Replacements in a minibinder against a CGGC domain-containing protein

Target sequence: MSGSGNTKAGDGKKETRLIGIVQCDIAKERCSGFACINSFDKRIDAFEGYGVGIMAVPFNCGGGAGRRVGRSAAHLARVAARKTDIKKEEIVIHLSSCIVTDNGHYPPCPHLDNILEILRRQGFRVRKGSYKSKTASKRREEGRYEDFDWNGEEF

Starting binder sequence: QEEELLRRMEELLARIDDPEDPEELIREMTALSQEFHRIRKKASPSALERYYRFLREENRFVLRNQ

Predicted structure:
Amino acid sequence: MSGSGNTKAGDGKKETRLIGIVQCDIAKERCSGFACINSFDKRIDAFEGYGVGIMAVPFNCGGGAGRRVGRSAAHLARVAARKTDIKKEEIVIHLSSCIVTDNGHYPPCPHLDNILEILRRQGFRVRKGSYKSKTASKRREEGRYEDFDWNGEEF
Amino acid sequence: QEEELLRRMEELLARIDDPEDPEELIREMTALSQEFHRIRKKASPSALERYYRFLREENRFVLRNQ
Repeated sequence: MSGSGNTKAGDGKKETRLIGIVQCDIAKERCSGFACINSFDKRIDAFEGYGVGIMAVPFNCGGGAGRRVGRSAAHLARVAARKTDIKKEEIVIHLSSCIVTDNGHYPPCPHLDNILEILRRQGFRVRKGSYKSKTASKRREEGRYEDFDWNGEEF
Repeated sequence: QEEELLRRMEELLARIDDPEDPEELIREMTALSQEFHRIRKKASPSALERYYRFLREENRFVLRNQ
């Protein structure tokens, strides 16, 4: 079974108890981040399949080539381990839709591959996507935007 | 506007092989790539090529100094 944010049965991955939602620094100049949290709360879009009792923590990418993303993700894992019994293997980092897709305001983040590499080196589980805009989805269906695999598992 | 940003990018690129303060250089590169990203949809093709070259060097430098 694959789905946004799900872990396939029998692949050795741990249950998810915490997600971090990385949001684009430039998008946050105008965006409250409500849609990302609302989609998670409803278990829709990139968050389809997530169970109950999962904590969601949004954080800003900090701009640039992924230094801040890496530091923020590491801090999230450290604080979770200190204040709860959540282990790093139970955390999934979602790169939000404003980072990974054409959203009508900006193309995908040009540092995406670097962000992924930093998170891979740190040993994080990563998935792409968050809120799925109906307007952007129509544009993808019409061929105006590039397709996006909402069920992609990165690592 | 785009040419000024690109000129500043070339100045930063000249510093990546022997930076006195790598963390400061990363902050400067981040600020500049974000400024260009805000205007990139209006940028000329030749400006975009120079911008993408800068991004590749920024990516490498950040990974090296991770």

All structures and binding changes here are computed from modelled interfaces, not measured.

1. The starting binder is the first reference. In its second helix, E23 forms salt bridges with target R67 and R71, while Q34 hydrogen-bonds to target D25 and touches target I26 and G63. Is the predicted effect of E23L with Q34I on affinity positive, negative or null?
Result: Strongly negative. The mutant cannot be placed reliably on the target. Hydrocarbon side chains form neither salt bridges nor hydrogen bonds, so either replacement could be responsible.

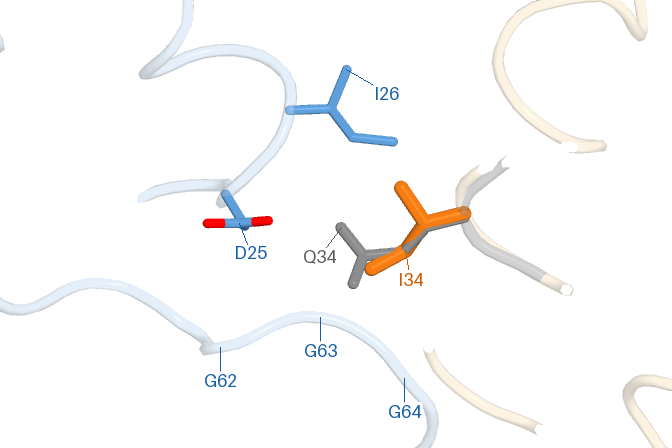
Q34I, overlaid on the reference pose near target D25, I26 and G62–G64, with the old side chain gray, the new one orange and target residues blue. Each close-up shows one of several predicted models, with close polar atoms joined by dashes; some don't hold up in repeat predictions, and the text doesn't count them.

2. Binder E23 pairs with target R67 and R71, and L55, in the third helix, rests against target P110. Categorise E23R with L55M by prediction: affinity-enhancing, affinity-reducing or affinity-neutral.
Result: Sharply affinity-reducing, with no dependable bound structure. An arginine facing target arginines probably turns attraction into repulsion, though the methionine may contribute.

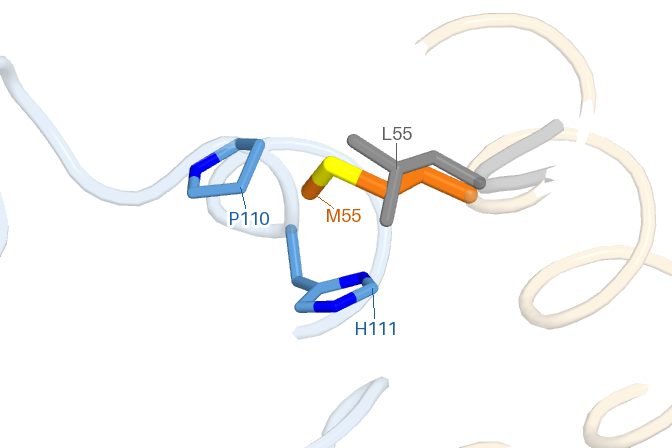
L55M, overlaid on the reference pose beside target P110 and H111.

3. Binder T30, in the second helix, lies against target G63 and G64. L63, in the third, contacts target N114, E117 and I118. Sort T30Y with L63R into a predicted bin: stronger binder, weaker binder or no change.
Result: Much weaker binder, of uncertain placement. Tyrosine may be too bulky against the glycine loop, and arginine may suit target I118 poorly despite the nearby glutamate.

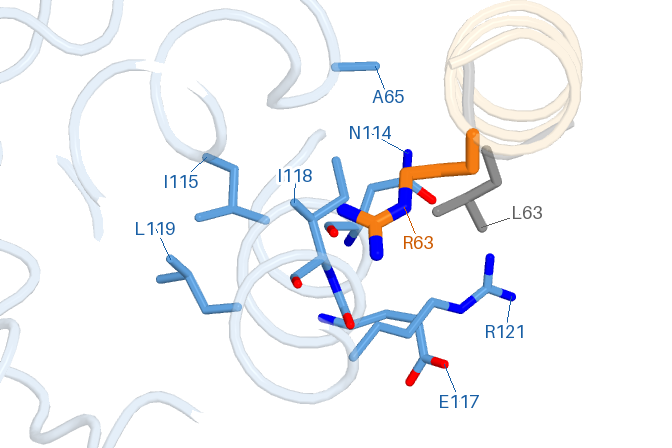
L63R, overlaid on the reference pose near target N114, E117, I118 and R121.

4. In the binder's second helix, R27 has no consistent target partner, while R38 leans on target I26 and forms a salt bridge with target E29. Is R27Q with R38M expected to weaken or strengthen the binder's grip?
Result: Weaken it, and the binding arrangement is unresolved. Methionine keeps a long, greasy chain but lacks the charge, so the missing salt bridge is a plausible cause.

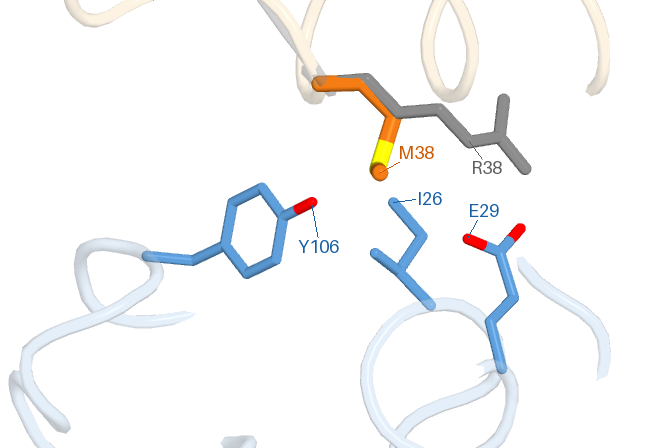
R38M, overlaid on the reference pose near target I26, E29 and Y106.

5. Binder S33, in the second helix, only grazes target G64 and H111, while L63 sits against target N114, E117 and I118. Evaluate the predicted effect of S33N with L63M on affinity.
Result: Affinity falls steeply, and no trustworthy complex emerges. Both replacements look mild, but asparagine may crowd the target loops, or methionine may fit less well than branched leucine.

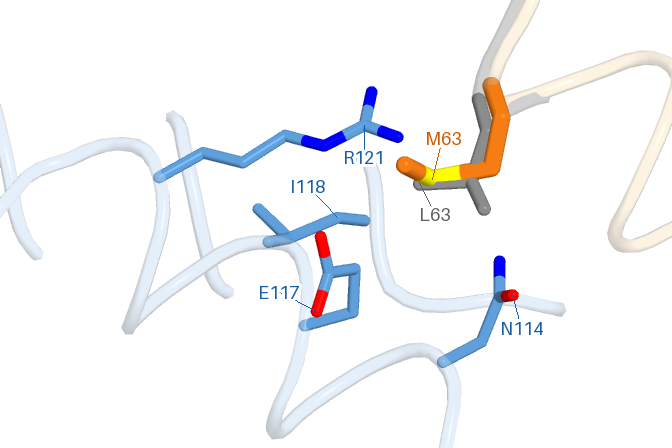
L63M, overlaid on the reference pose near target N114, E117, I118 and R121.

6. In the binder's second helix, I39 makes no lasting target contact, and R40 touches target P107. Is the computed effect of I39L with R40V on affinity positive, negative or null?
Result: Positive, and this mutant becomes the reference. Binder L39 still has no regular partner and V40 still touches target P107, so the contacts leave the gain unexplained. Compact valine may suit the proline ring, or leucine may steady the helix.

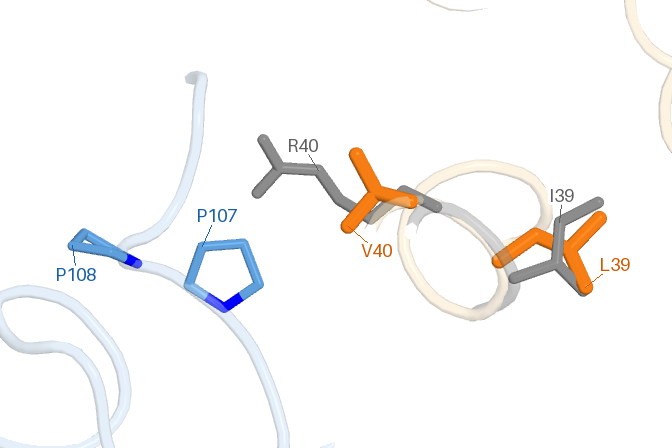
R40V and I39L, shown with target P107 and P108.

7. Binder R38 touches target I26 and pairs with target E29, while Y51, in the third helix, just brushes target P110. Categorise the expected effect of R38Q with Y51H: affinity-enhancing, affinity-reducing or affinity-neutral.
Result: Strongly affinity-reducing, with the binder's position left in doubt. Glutamine is polar but cannot form the salt bridge, again suggesting that charge matters here. The histidine's share is unknown.

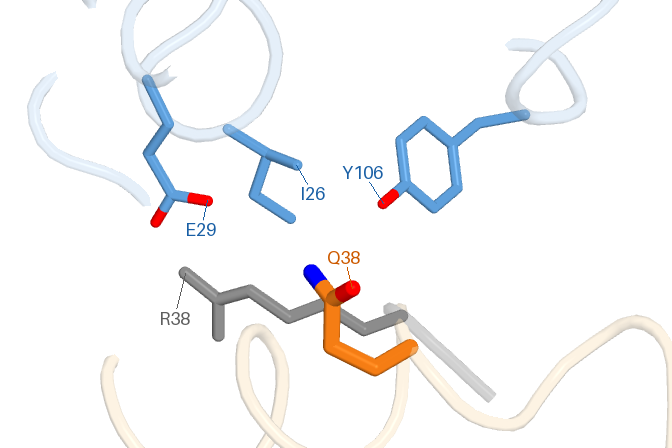
R38Q, overlaid on the reference pose near target I26, E29 and Y106.

8. Binder L63 contacts target N114, E117 and I118, and N65, in the binder's tail, makes a backbone hydrogen bond with target R67. Is L63T with N65F predicted to give a stronger binder, a weaker binder or no change?
Result: A far weaker binder, without a reliable docked structure. Threonine is shorter and more polar than leucine and probably covers target I118 less well. Phenylalanine could also disturb the tail.

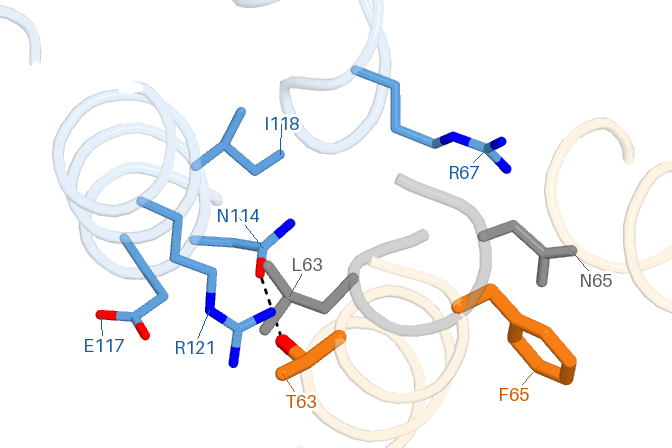
L63T and N65F, shown with target R67, N114, E117, I118 and R121.

9. Binder E23 pairs with target arginines, and L63 lies on the target helix carrying N114, E117 and I118. Would the model have E23F with L63V weaken or strengthen the grip?
Result: Weaken it greatly, leaving the arrangement uncertain. Phenylalanine gives up the charge pairing, and valine, though hydrophobic, may lack leucine's reach.

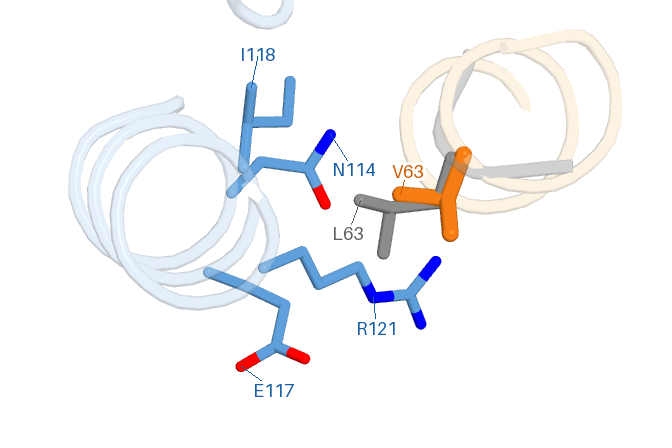
L63V, overlaid on the reference pose near target N114, E117, I118 and R121.

10. Binder V40 touches target P107, and L63 meets target N114, E117 and I118. Evaluate the modelled effect of V40L with L63Y on affinity.
Result: Affinity drops heavily, and the complex cannot be modelled with confidence. Both side chains grow, so crowding is possible. Charged, flexible, small and aromatic substitutes for L63 have all accompanied large losses, suggesting a close fit for leucine, although none is tested alone.

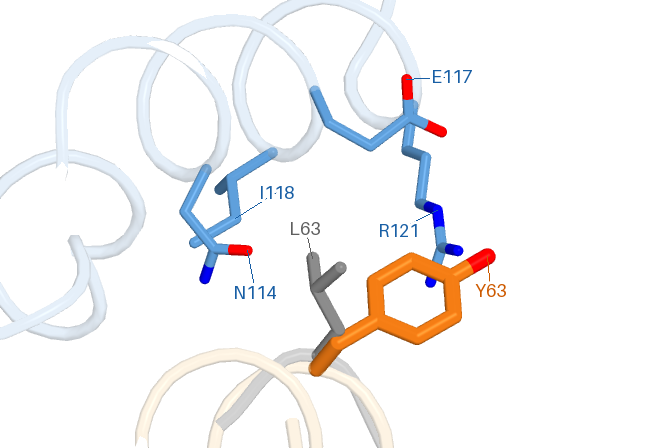
L63Y, overlaid on the reference pose near target N114, E117, I118 and R121.

11. Binder E23 forms salt bridges with target R67 and R71, and binder I26, a helical turn away, also touches target R67. Is the predicted effect of E23Q with I26W on affinity positive, negative or null?
Result: Strongly negative. Binder Q23 hydrogen-bonds to target R67 but loses R71, while W26 still lies against R67. Glutamine has nearly glutamate's shape, so the lost charge is a likely cause, consistent with the other E23 replacements. Tryptophan's bulk may also cost something.

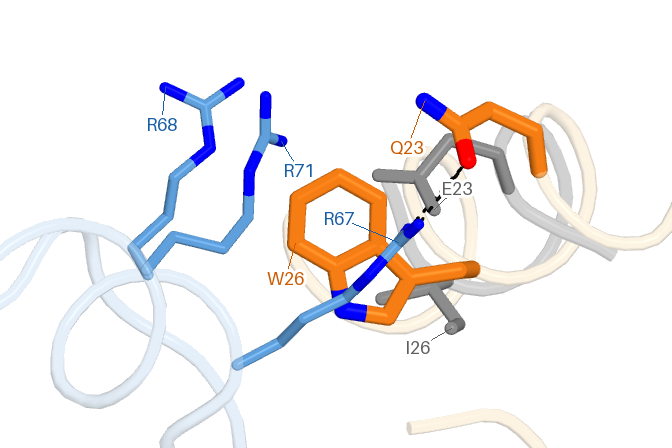
E23Q and I26W, shown with target R67, R68 and R71.

12. Binder R38 engages target I26 and E29, while V62, in the third helix, nestles against target A65 and R67. Categorise R38L with V62N by prediction: affinity-enhancing, affinity-reducing or affinity-neutral.
Result: Severely affinity-reducing, with no settled placement. Leucine, like methionine and glutamine, cannot pair with target E29. Asparagine also puts a polar amide where valine probably makes a hydrophobic contact.

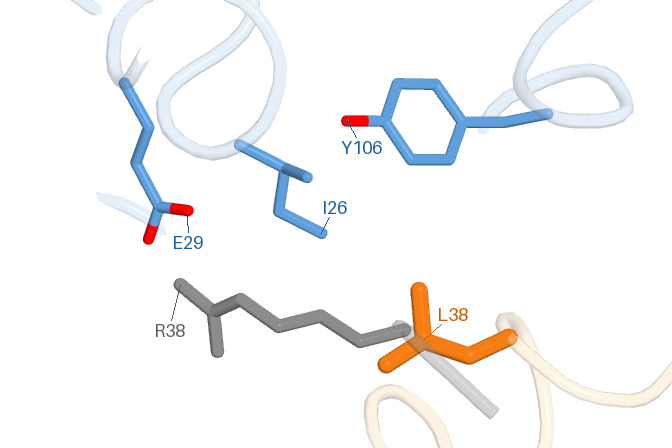
R38L, shown with target I26, E29 and Y106.

13. Binder N59, in the third helix, hydrogen-bonds to target H111 and touches target N114, with which it also shares a backbone hydrogen bond. Binder N65 has a backbone hydrogen bond with target R67. Sort N59V with N65Y into a predicted bin: stronger binder, weaker binder or no change.
Result: Much weaker binder. Binder V59 still touches target N114, but these hydrogen bonds vanish and Y65 finds no stable partner. Binder L55 gains contact with target H111, while L63 loses target N114, E117 and I118. The replaced asparagines may help hold this end of the binder in place.

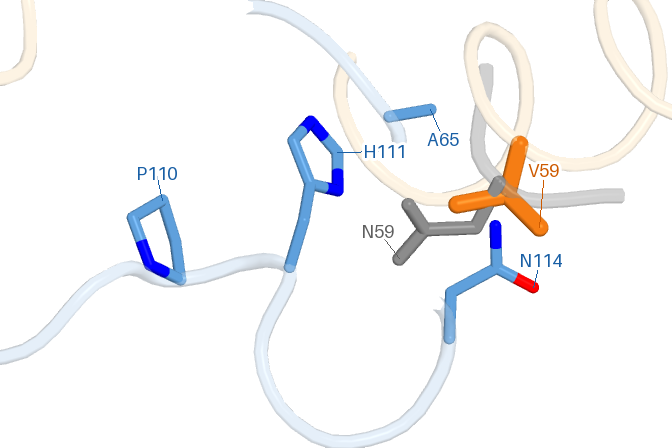
N59V, shown with target A65, P110, H111 and N114.

14. Binder E58, in the third helix, touches target A65, and the terminal Q66 touches target I118. Is E58Q with Q66P expected to weaken or strengthen the grip?
Result: Strengthen it, and this mutant becomes the reference. Binder Q58 keeps the contact with target A65, while P66 exchanges target I118 for a backbone hydrogen bond with target R71. Proline may restrain the tail, and a neutral amide may sit more easily beside alanine, but their contributions cannot be separated.

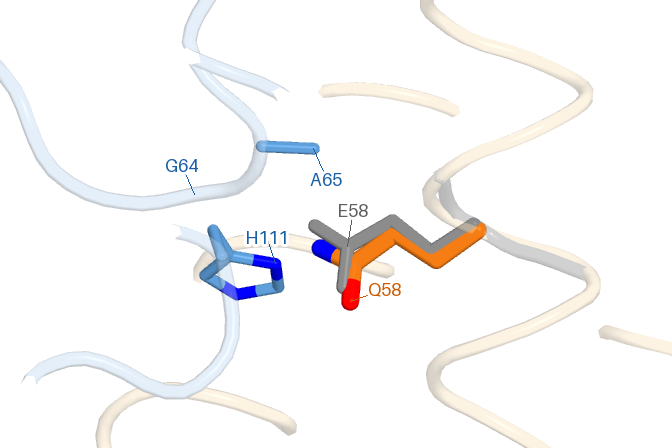
E58Q, shown with target G64, A65 and H111.

15. Binder V40 rests on target P107, and L55 on target P110. Evaluate the predicted effect of V40I with L55P on affinity.
Result: Affinity decreases. Both contacts persist, binder K41 gains target H105, and Q58 now touches and hydrogen-bonds to target H111. However, binder L63 loses a backbone hydrogen bond with target R121. Proline probably strains the third helix, outweighing the added contacts, though isoleucine may also fit less well than valine.

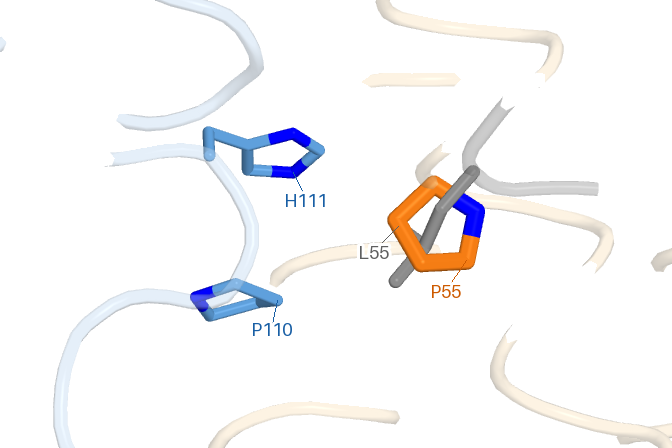
L55P, shown with target P110 and H111.

16. Binder L55 touches target P110, and V62 touches target A65 and R67. Is the computed effect of L55V with V62I on affinity positive, negative or null?
Result: Positive, and this mutant becomes the reference. Binder V55 contacts both target P110 and H111, and I62 keeps target A65 and R67, although Q58 loses target A65. Shortening one hydrophobic side chain while lengthening the other may seat the helix better, but neither can be credited alone.

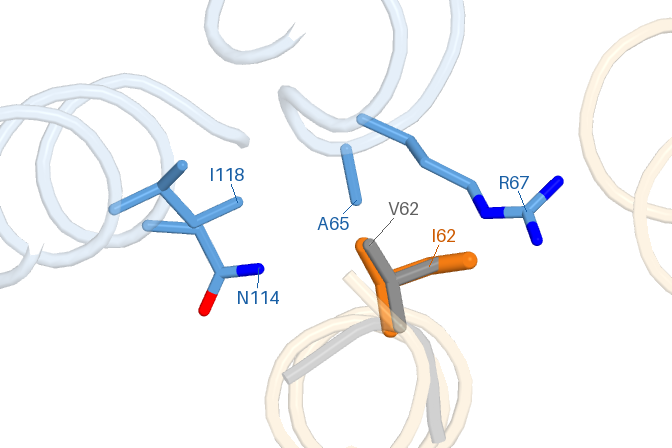
V62I, shown with target A65, R67, N114 and I118.

The best design is mutant 16, which carries I39L, R40V, L55V, E58Q, V62I and Q66P. It is predicted to bind far better than the starting binder, and its interface is modelled with confidence.

Final binder sequence: QEEELLRRMEELLARIDDPEDPEELIREMTALSQEFHRLVKKASPSALERYYRFVREQNRFILRNP

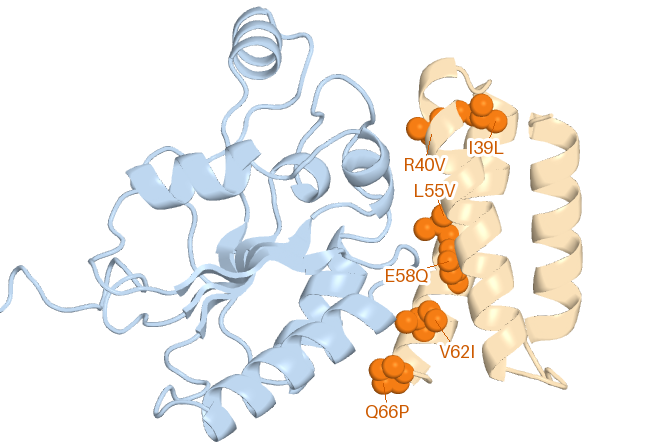
The whole final complex, with the target pale blue, the binder pale orange and side chains that differ from the start as orange spheres.

Because every mutant pairs replacements, preferences at single positions remain inferences. Along the binder's second helix, the predictions favor complementary charges: E23 facing target R67, and R38 facing target E29. Between them, the best design keeps binder I26 against target R67, small T30 against the target's glycine loop, and Q34 hydrogen-bonded to target D25. Binder H37, V40 and K41 gather around target P107, with K41 also forming a salt bridge to target D102.

Along the third helix, the predictions favor branched hydrophobic side chains of well-matched size: valine at 55 on target P110 and H111, isoleucine at 62 on target A65 and R67, and leucine at 63 on target N114, E117 and I118. They also favor neutral amides at binder 58 and 59 beside target H111, and a tail of N65 and P66 that makes backbone hydrogen bonds with target R67 and R71.

The predictions argue against removing the charge at binder 23 or 38, replacing L63, or giving up the hydrogen bonding of Q34 and N59. They also discourage aromatic bulk at binder 26, 30 or 65, and proline within the third helix.